Client: The target is an NTP pyrophosphohydrolase MazG-like domain-containing protein from unclassified Elusimicrobiota: MKGFEKESKKFSELLGIIRKLLGPGGCPWDREQSHKSLLKYLREESGEFARAVRKRDYGNMKEELGDILLQVALHSELARKGKKFDIGGVLSVLNRKLIRRHPHVFGKSRAKNAGDVVKQWNKIKKREKKRRKTRGVDA

The starting nanobody, numbered sequentially, is: EVQLVESGGGLVQAGGSLRLFCAASGFPVSLYRFAWLRQAPGKRREWVALISEKGSTAYADSVKDRFTISRDNAKNTVSLQMNSLKPEDTAIYFCARLFLMMPRLWGQGTQVTVSS

Folding the sequences together gives this model.
Amino acid sequence: MKGFEKESKKFSELLGIIRKLLGPGGCPWDREQSHKSLLKYLREESGEFARAVRKRDYGNMKEELGDILLQVALHSELARKGKKFDIGGVLSVLNRKLIRRHPHVFGKSRAKNAGDVVKQWNKIKKREKKRRKTRGVDA
Amino acid sequence: EVQLVESGGGLVQAGGSLRLFCAASGFPVSLYRFAWLRQAPGKRREWVALISEKGSTAYADSVKDRFTISRDNAKNTVSLQMNSLKPEDTAIYFCARLFLMMPRLWGQGTQVTVSS
């Protein structure tokens, strides 16, 4: 967590801006947006990012990543207003998943070389395949 | 592909009227927020009129009660009716599709010139 105070402040500012726009006294037009009405914008922004990557356009890549992040913030705030989840929950689910899938970095698992990393991944893949087969049989 | 094309600009005497059109292709105008903006020579581009996804409108103080933004879903167009035109209304007028209040798709612009 150290070394990210500046970035965390800017992320907090974004969340505050979105809450203000969608909250009481905010923009009536922005408050009319829904998860469904926003889907077209999310699709467009991901396409624009892909185009910027293909063109090696780093200026537009930065802008489009910001626009994708805006979609994450908007959907999370809409869900918070609807008492379903919030940005904190979104981040917690993502962070736990990343930590769980990298035990040689975050856990007690040891990986002294690339071979050990591959062994750990193969074990995880075998467990995931076994779990999917069991679910498919049940269905 | 998605695009906006403005038309209807031209030369008009002060006090006259003009109607601008913005034709959309590749998407329905009914689902989006739009703006008309204008840029006079040597000036920054400025907001003129806004129309929300649900048809609510807003106007810059300089054009309020003279200009009307509207939408025709059947023709897939957005328009700007401009009445009581003044020389200071001379500008290139642009149609833009907005996300929130951010222009994301632009037309090419159409010139409006108001002579005294």

Consultant: All structures and binding effects here are computed, not measured.

Client: Is S52I with R97N likely to harm binding?

Consultant: Yes, likely harmful. In the starting binder, CDR2's S52 rests against target W29, and CDR3's R97 forms a salt bridge with target E44. Neutral asparagine cannot replace that charge, but the variant has no reliable pose to check.

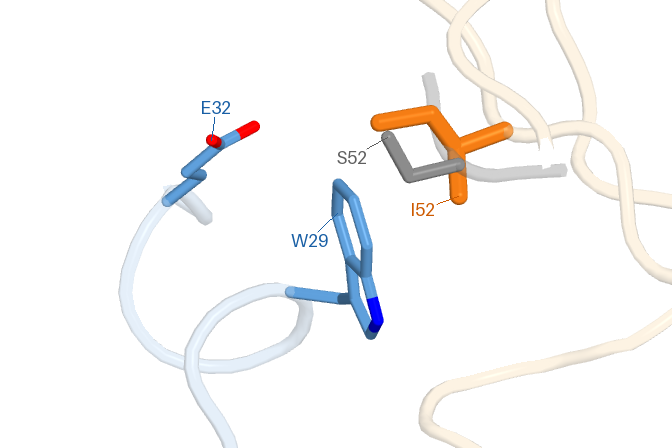
S52I beside target W29 and E32, with the old side chain gray, the new orange and target residues blue. Throughout, dashed lines are the polar contacts of just the one model drawn; the text goes by what most predictions agree on, which may be fewer bonds.

Client: In what direction, if any, would S56R with T57L move binding?

Consultant: It is predicted to stay put. In CDR2, R56 keeps serine's contact with target W29 and adds a salt bridge to target E32, while position 57 only grazes W29 either way. The new bridge brings no evident gain, so the starting design remains the current lead.

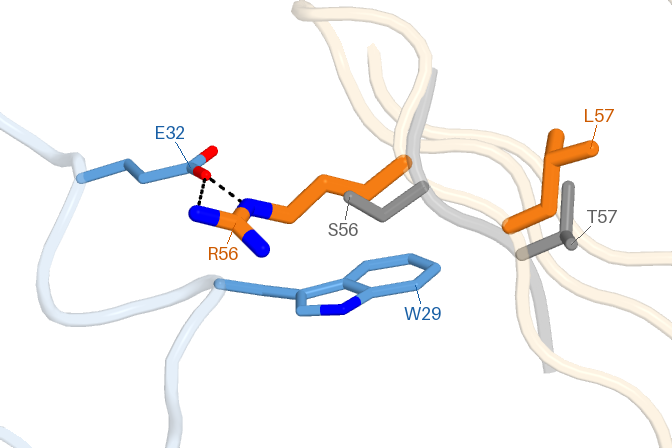
S56R and T57L near target W29 and E32.

Client: Is the R97L, F99Y variant a stronger binder than the current lead, or a weaker one?

Consultant: A weaker one, by prediction, with an uncertain pose. Leucine gives up the bridge to target E44. CDR3's F99 nestles among target L38, Y41, L70, Q71 and L74, a largely hydrophobic pocket that may resist tyrosine's hydroxyl.

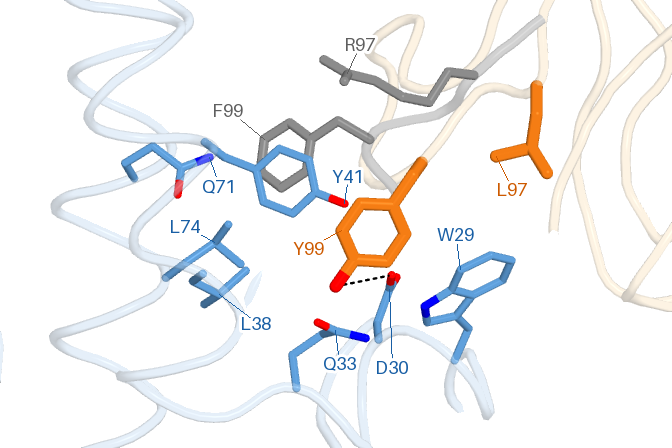
F99Y and R97L, with target L38, Y41, Q71 and L74.

Client: Does the binder bind better with S52D and L98F?

Consultant: No, it is predicted to bind worse, and cannot be placed reliably. Aspartate would bring negative charge beside target W29 and near acidic E32. CDR3's L98 only brushes target Y41, so its contacts explain little.

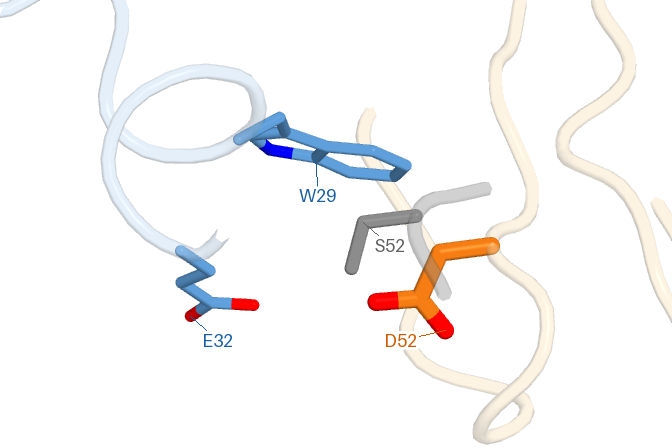
S52D near target W29 and E32.

Client: If the binder carried L50W and S56L, would binding get stronger?

Consultant: No, it is expected to weaken. Both original CDR2 residues lie against target W29. Larger side chains might crowd that ring, though no dependable pose emerges.

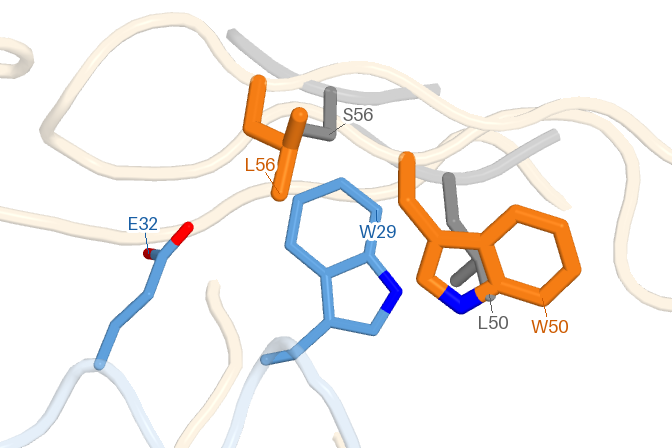
S56L and L50W around target W29 and E32.

Client: Does L98V with F99Y represent an improvement?

Consultant: No, a predicted regression, with the placement unresolved. Valine shortens a residue at the edge of target Y41, and tyrosine again adds a hydroxyl at the pocket. Both F99Y variants lose, casting suspicion on it without isolating it.

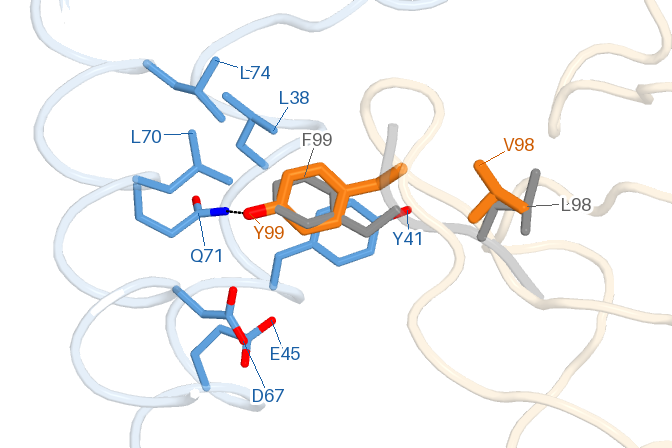
F99Y and L98V, with target L38, Y41, L70 and L74.

Client: Is R33S with S52Q likely to be harmful?

Consultant: Yes, likely harmful. CDR1's R33 lies against target W29, hydrogen-bonds to its backbone and pairs with target D30. Serine probably lacks that reach, while glutamine adds bulk beside W29. The new contacts are uncertain.

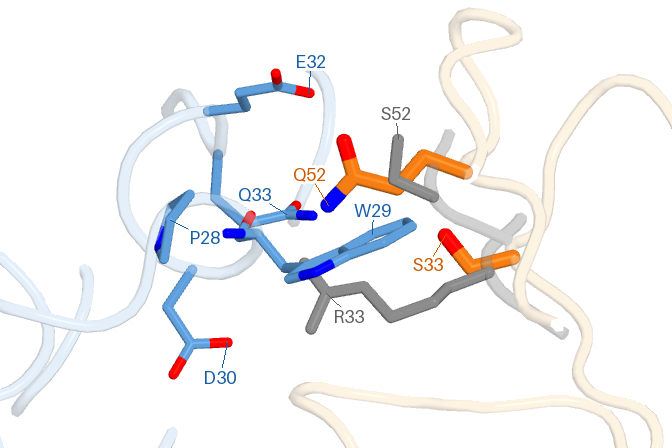
R33S and S52Q near target W29, D30 and E32.

Client: Which way would Y32F with R97Y move binding?

Consultant: Downward, in the prediction, with no trustworthy pose. CDR1's Y32 sits against target K40 and Y41 and hydrogen-bonds to E44. Removing its hydroxyl along with R97's charge plausibly leaves E44 poorly partnered.

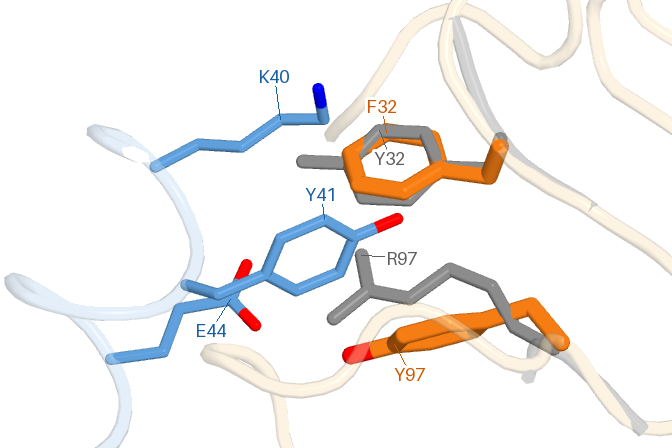
Y32F and R97Y laid onto the earlier design's pose, with target K40, Y41 and E44.

Client: Would Y32F with E53K make a stronger binder or a weaker one?

Consultant: A weaker one, as modelled, and its pose is doubtful. CDR2's E53 hydrogen-bonds to target Q33 but sits near like-charged E32. Lysine could ease that repulsion, yet may repel target K40, while phenylalanine forfeits the hydrogen bond to E44.

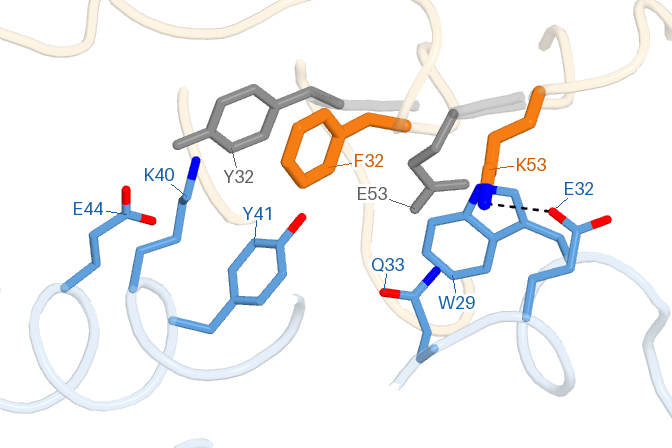
E53K and Y32F, with target E32, Q33, K40 and E44.

Client: Is binding better with Y32A and M101F?

Consultant: No, predicted worse, with no settled placement. Alanine removes both the ring against target K40 and Y41 and the hydroxyl serving E44. CDR3's flexible M101 touches target W29, where a rigid ring may fit less easily.

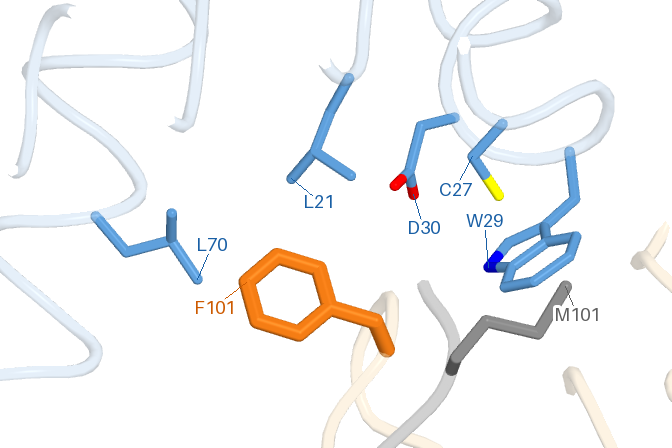
M101F near target C27, W29 and D30.

Client: Would R33Q with L100M strengthen binding?

Consultant: Yes, it is predicted to get stronger, and this becomes the current lead. CDR3's M100 keeps leucine's contacts with target D30 and L74. Binder Q33 loses arginine's bonds and only skims target W29 and Y41. Meanwhile, binder S56 eases off W29, S52 gains a hydrogen bond to target E32, and E53 gains a salt bridge to target K40 and a hydrogen bond to Y41. That rearrangement may explain the gain, though neither mutation can be credited alone.

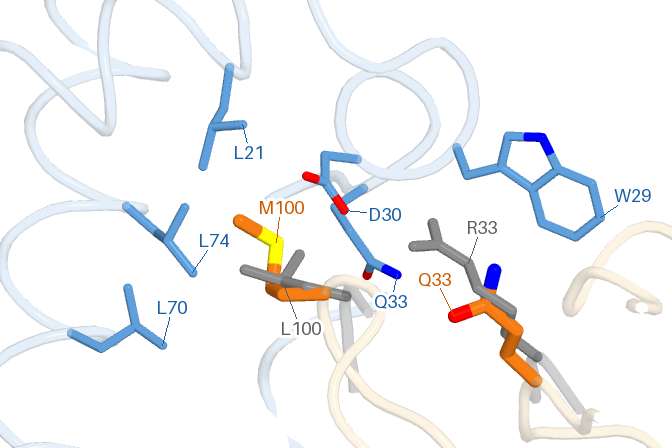
L100M and R33Q, with target W29, D30 and L74.

Client: Is S52R with F99L an improvement?

Consultant: No, a large predicted regression, without a credible pose. Arginine replaces the small serine bonded to target E32, and leucine probably fills the pocket by target L38, Y41 and L74 less well than a ring.

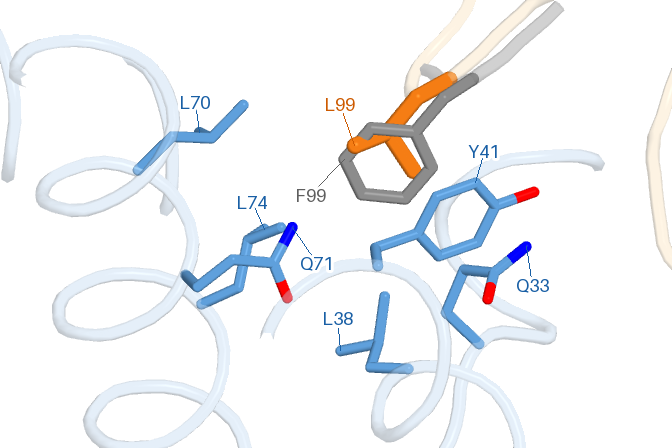
F99L among target L38, Y41, L70 and L74.

Client: Is L31E with S56R likely to hurt binding?

Consultant: No, likely beneficial, and both are carried forward. CDR1's E31 keeps leucine's packing and backbone hydrogen bond with target K40, whose charge may suit it. R56 turns glancing contacts into packing against target P28 and W29 and a salt bridge with E32. S56R gave no gain alongside T57L, so the partner mutation or the altered lead may matter.

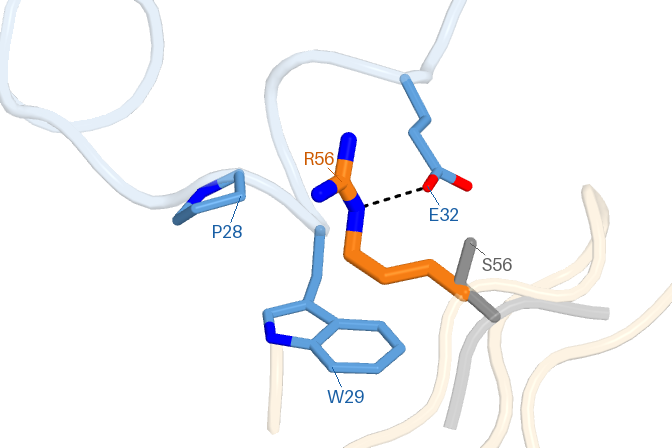
S56R with target P28, W29 and E32.

Client: Where would S52A with F99R move binding?

Consultant: Sharply downward, by prediction. A52 still touches target W29 but loses the hydrogen bond to E32, and binder K54 also lets go of E32. R99 keeps target Y41 and bridges to E45, but abandons target Q33, L38 and L74. The salt bridge apparently cannot repay those losses.

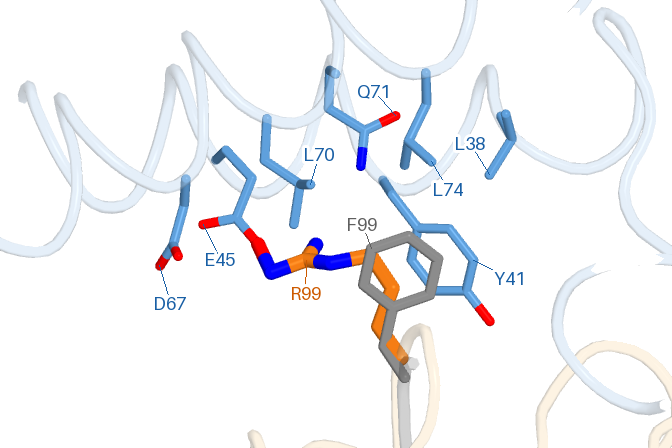
F99R with target L38, Y41, E45 and L74.

Client: Is the S52Y, E53R variant stronger or weaker than the current lead?

Consultant: Much weaker in the prediction, with no reliable placement. Tyrosine may overcrowd serine's spot by target W29 and E32. E53 bonds to target Q33, Y41 and K40, and arginine would put positive charge beside that lysine.

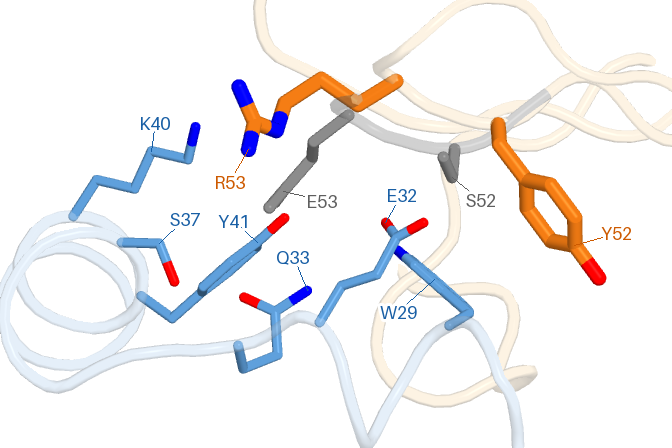
E53R and S52Y, with target W29, E32, K40 and Y41.

Client: Does it bind better with R56K and F99V?

Consultant: No, it is predicted to bind far worse, and the pose is unclear. Lysine keeps the charge for target E32 but lacks arginine's flat end for packing by P28 and W29. Valine is probably too small to span target L38, Y41 and L74.

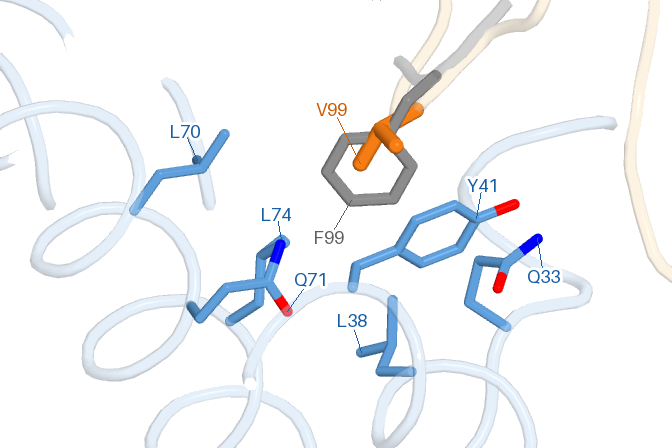
F99V among target L38, Y41 and L74.

Client: With E53A and L98I, would binding get stronger?

Consultant: Yes, stronger by prediction, making this the current lead. A53 gives up the bonds to target Q33, Y41 and K40 and merely grazes E32, while I98 brushes Y41 as leucine did. These contacts don't explain the gain, though shedding a charge near acidic E32 might help.

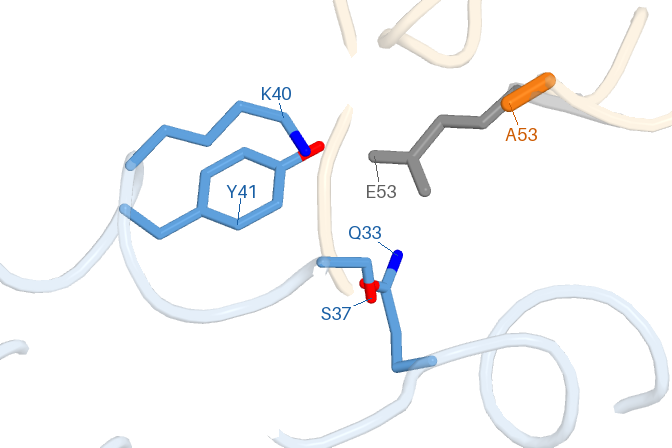
E53A near target Q33, K40 and Y41.

Client: Does R97H with M100F improve binding?

Consultant: No, a predicted regression, so the current lead stands. F100 keeps target D30 and L74 and adds L21 and L22, and binder Y32 gains packing against target E44. But H97 loses the E44 salt bridge and makes no lasting contact, which may outweigh the extra packing.

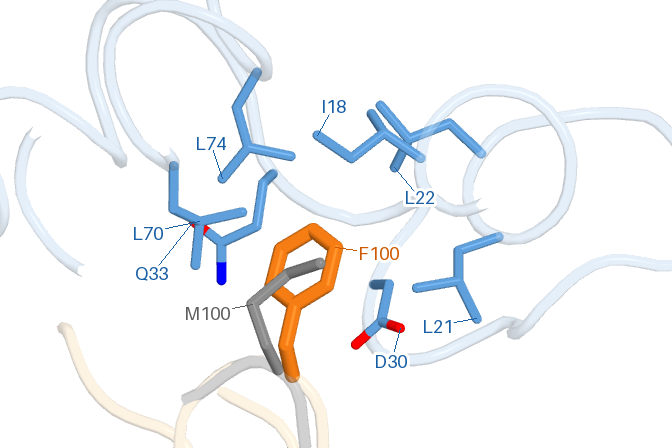
M100F with target L21, L22, D30 and L74.

Client: Which design is best overall?

Consultant: The one carrying L31E, R33Q, E53A, S56R, L98I and L100M. It is predicted to bind far better than the start, with a confidently modelled interface: EVQLVESGGGLVQAGGSLRLFCAASGFPVSEYQFAWLRQAPGKRREWVALISAKGRTAYADSVKDRFTISRDNAKNTVSLQMNSLKPEDTAIYFCARIFMMMPRLWGQGTQVTVSS

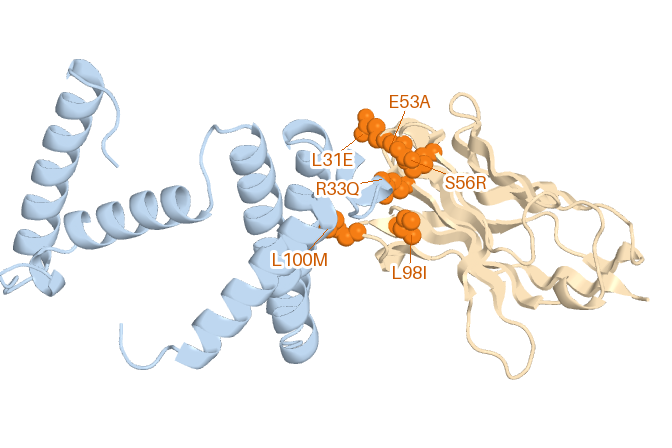
The whole final complex, target pale blue and binder pale orange, with side chains that differ from the start as orange spheres.

Client: What does this target want from a binder?

Consultant: The predictions favor phenylalanine at binder position 99, against target L38, Y41 and L74, with methionine at 100 beside D30 and L74. Target W29 is surrounded by binder L50, R56, A58, M101 and Q33, which in this design hydrogen-bonds to its backbone.

The target's acidic residues suit complementary partners: binder R97 and Y32 for E44, R104 for E45 and D67, and S52 and R56 for E32. Binder E31 holds target K40 through packing and a backbone hydrogen bond.

The predictions disfavor replacing Y32, S52, R97 or F99, or putting positive charge at 53, where alanine serves. Mutations came in pairs, and many weaker variants have no reliable pose, so these are recurring patterns rather than isolated effects.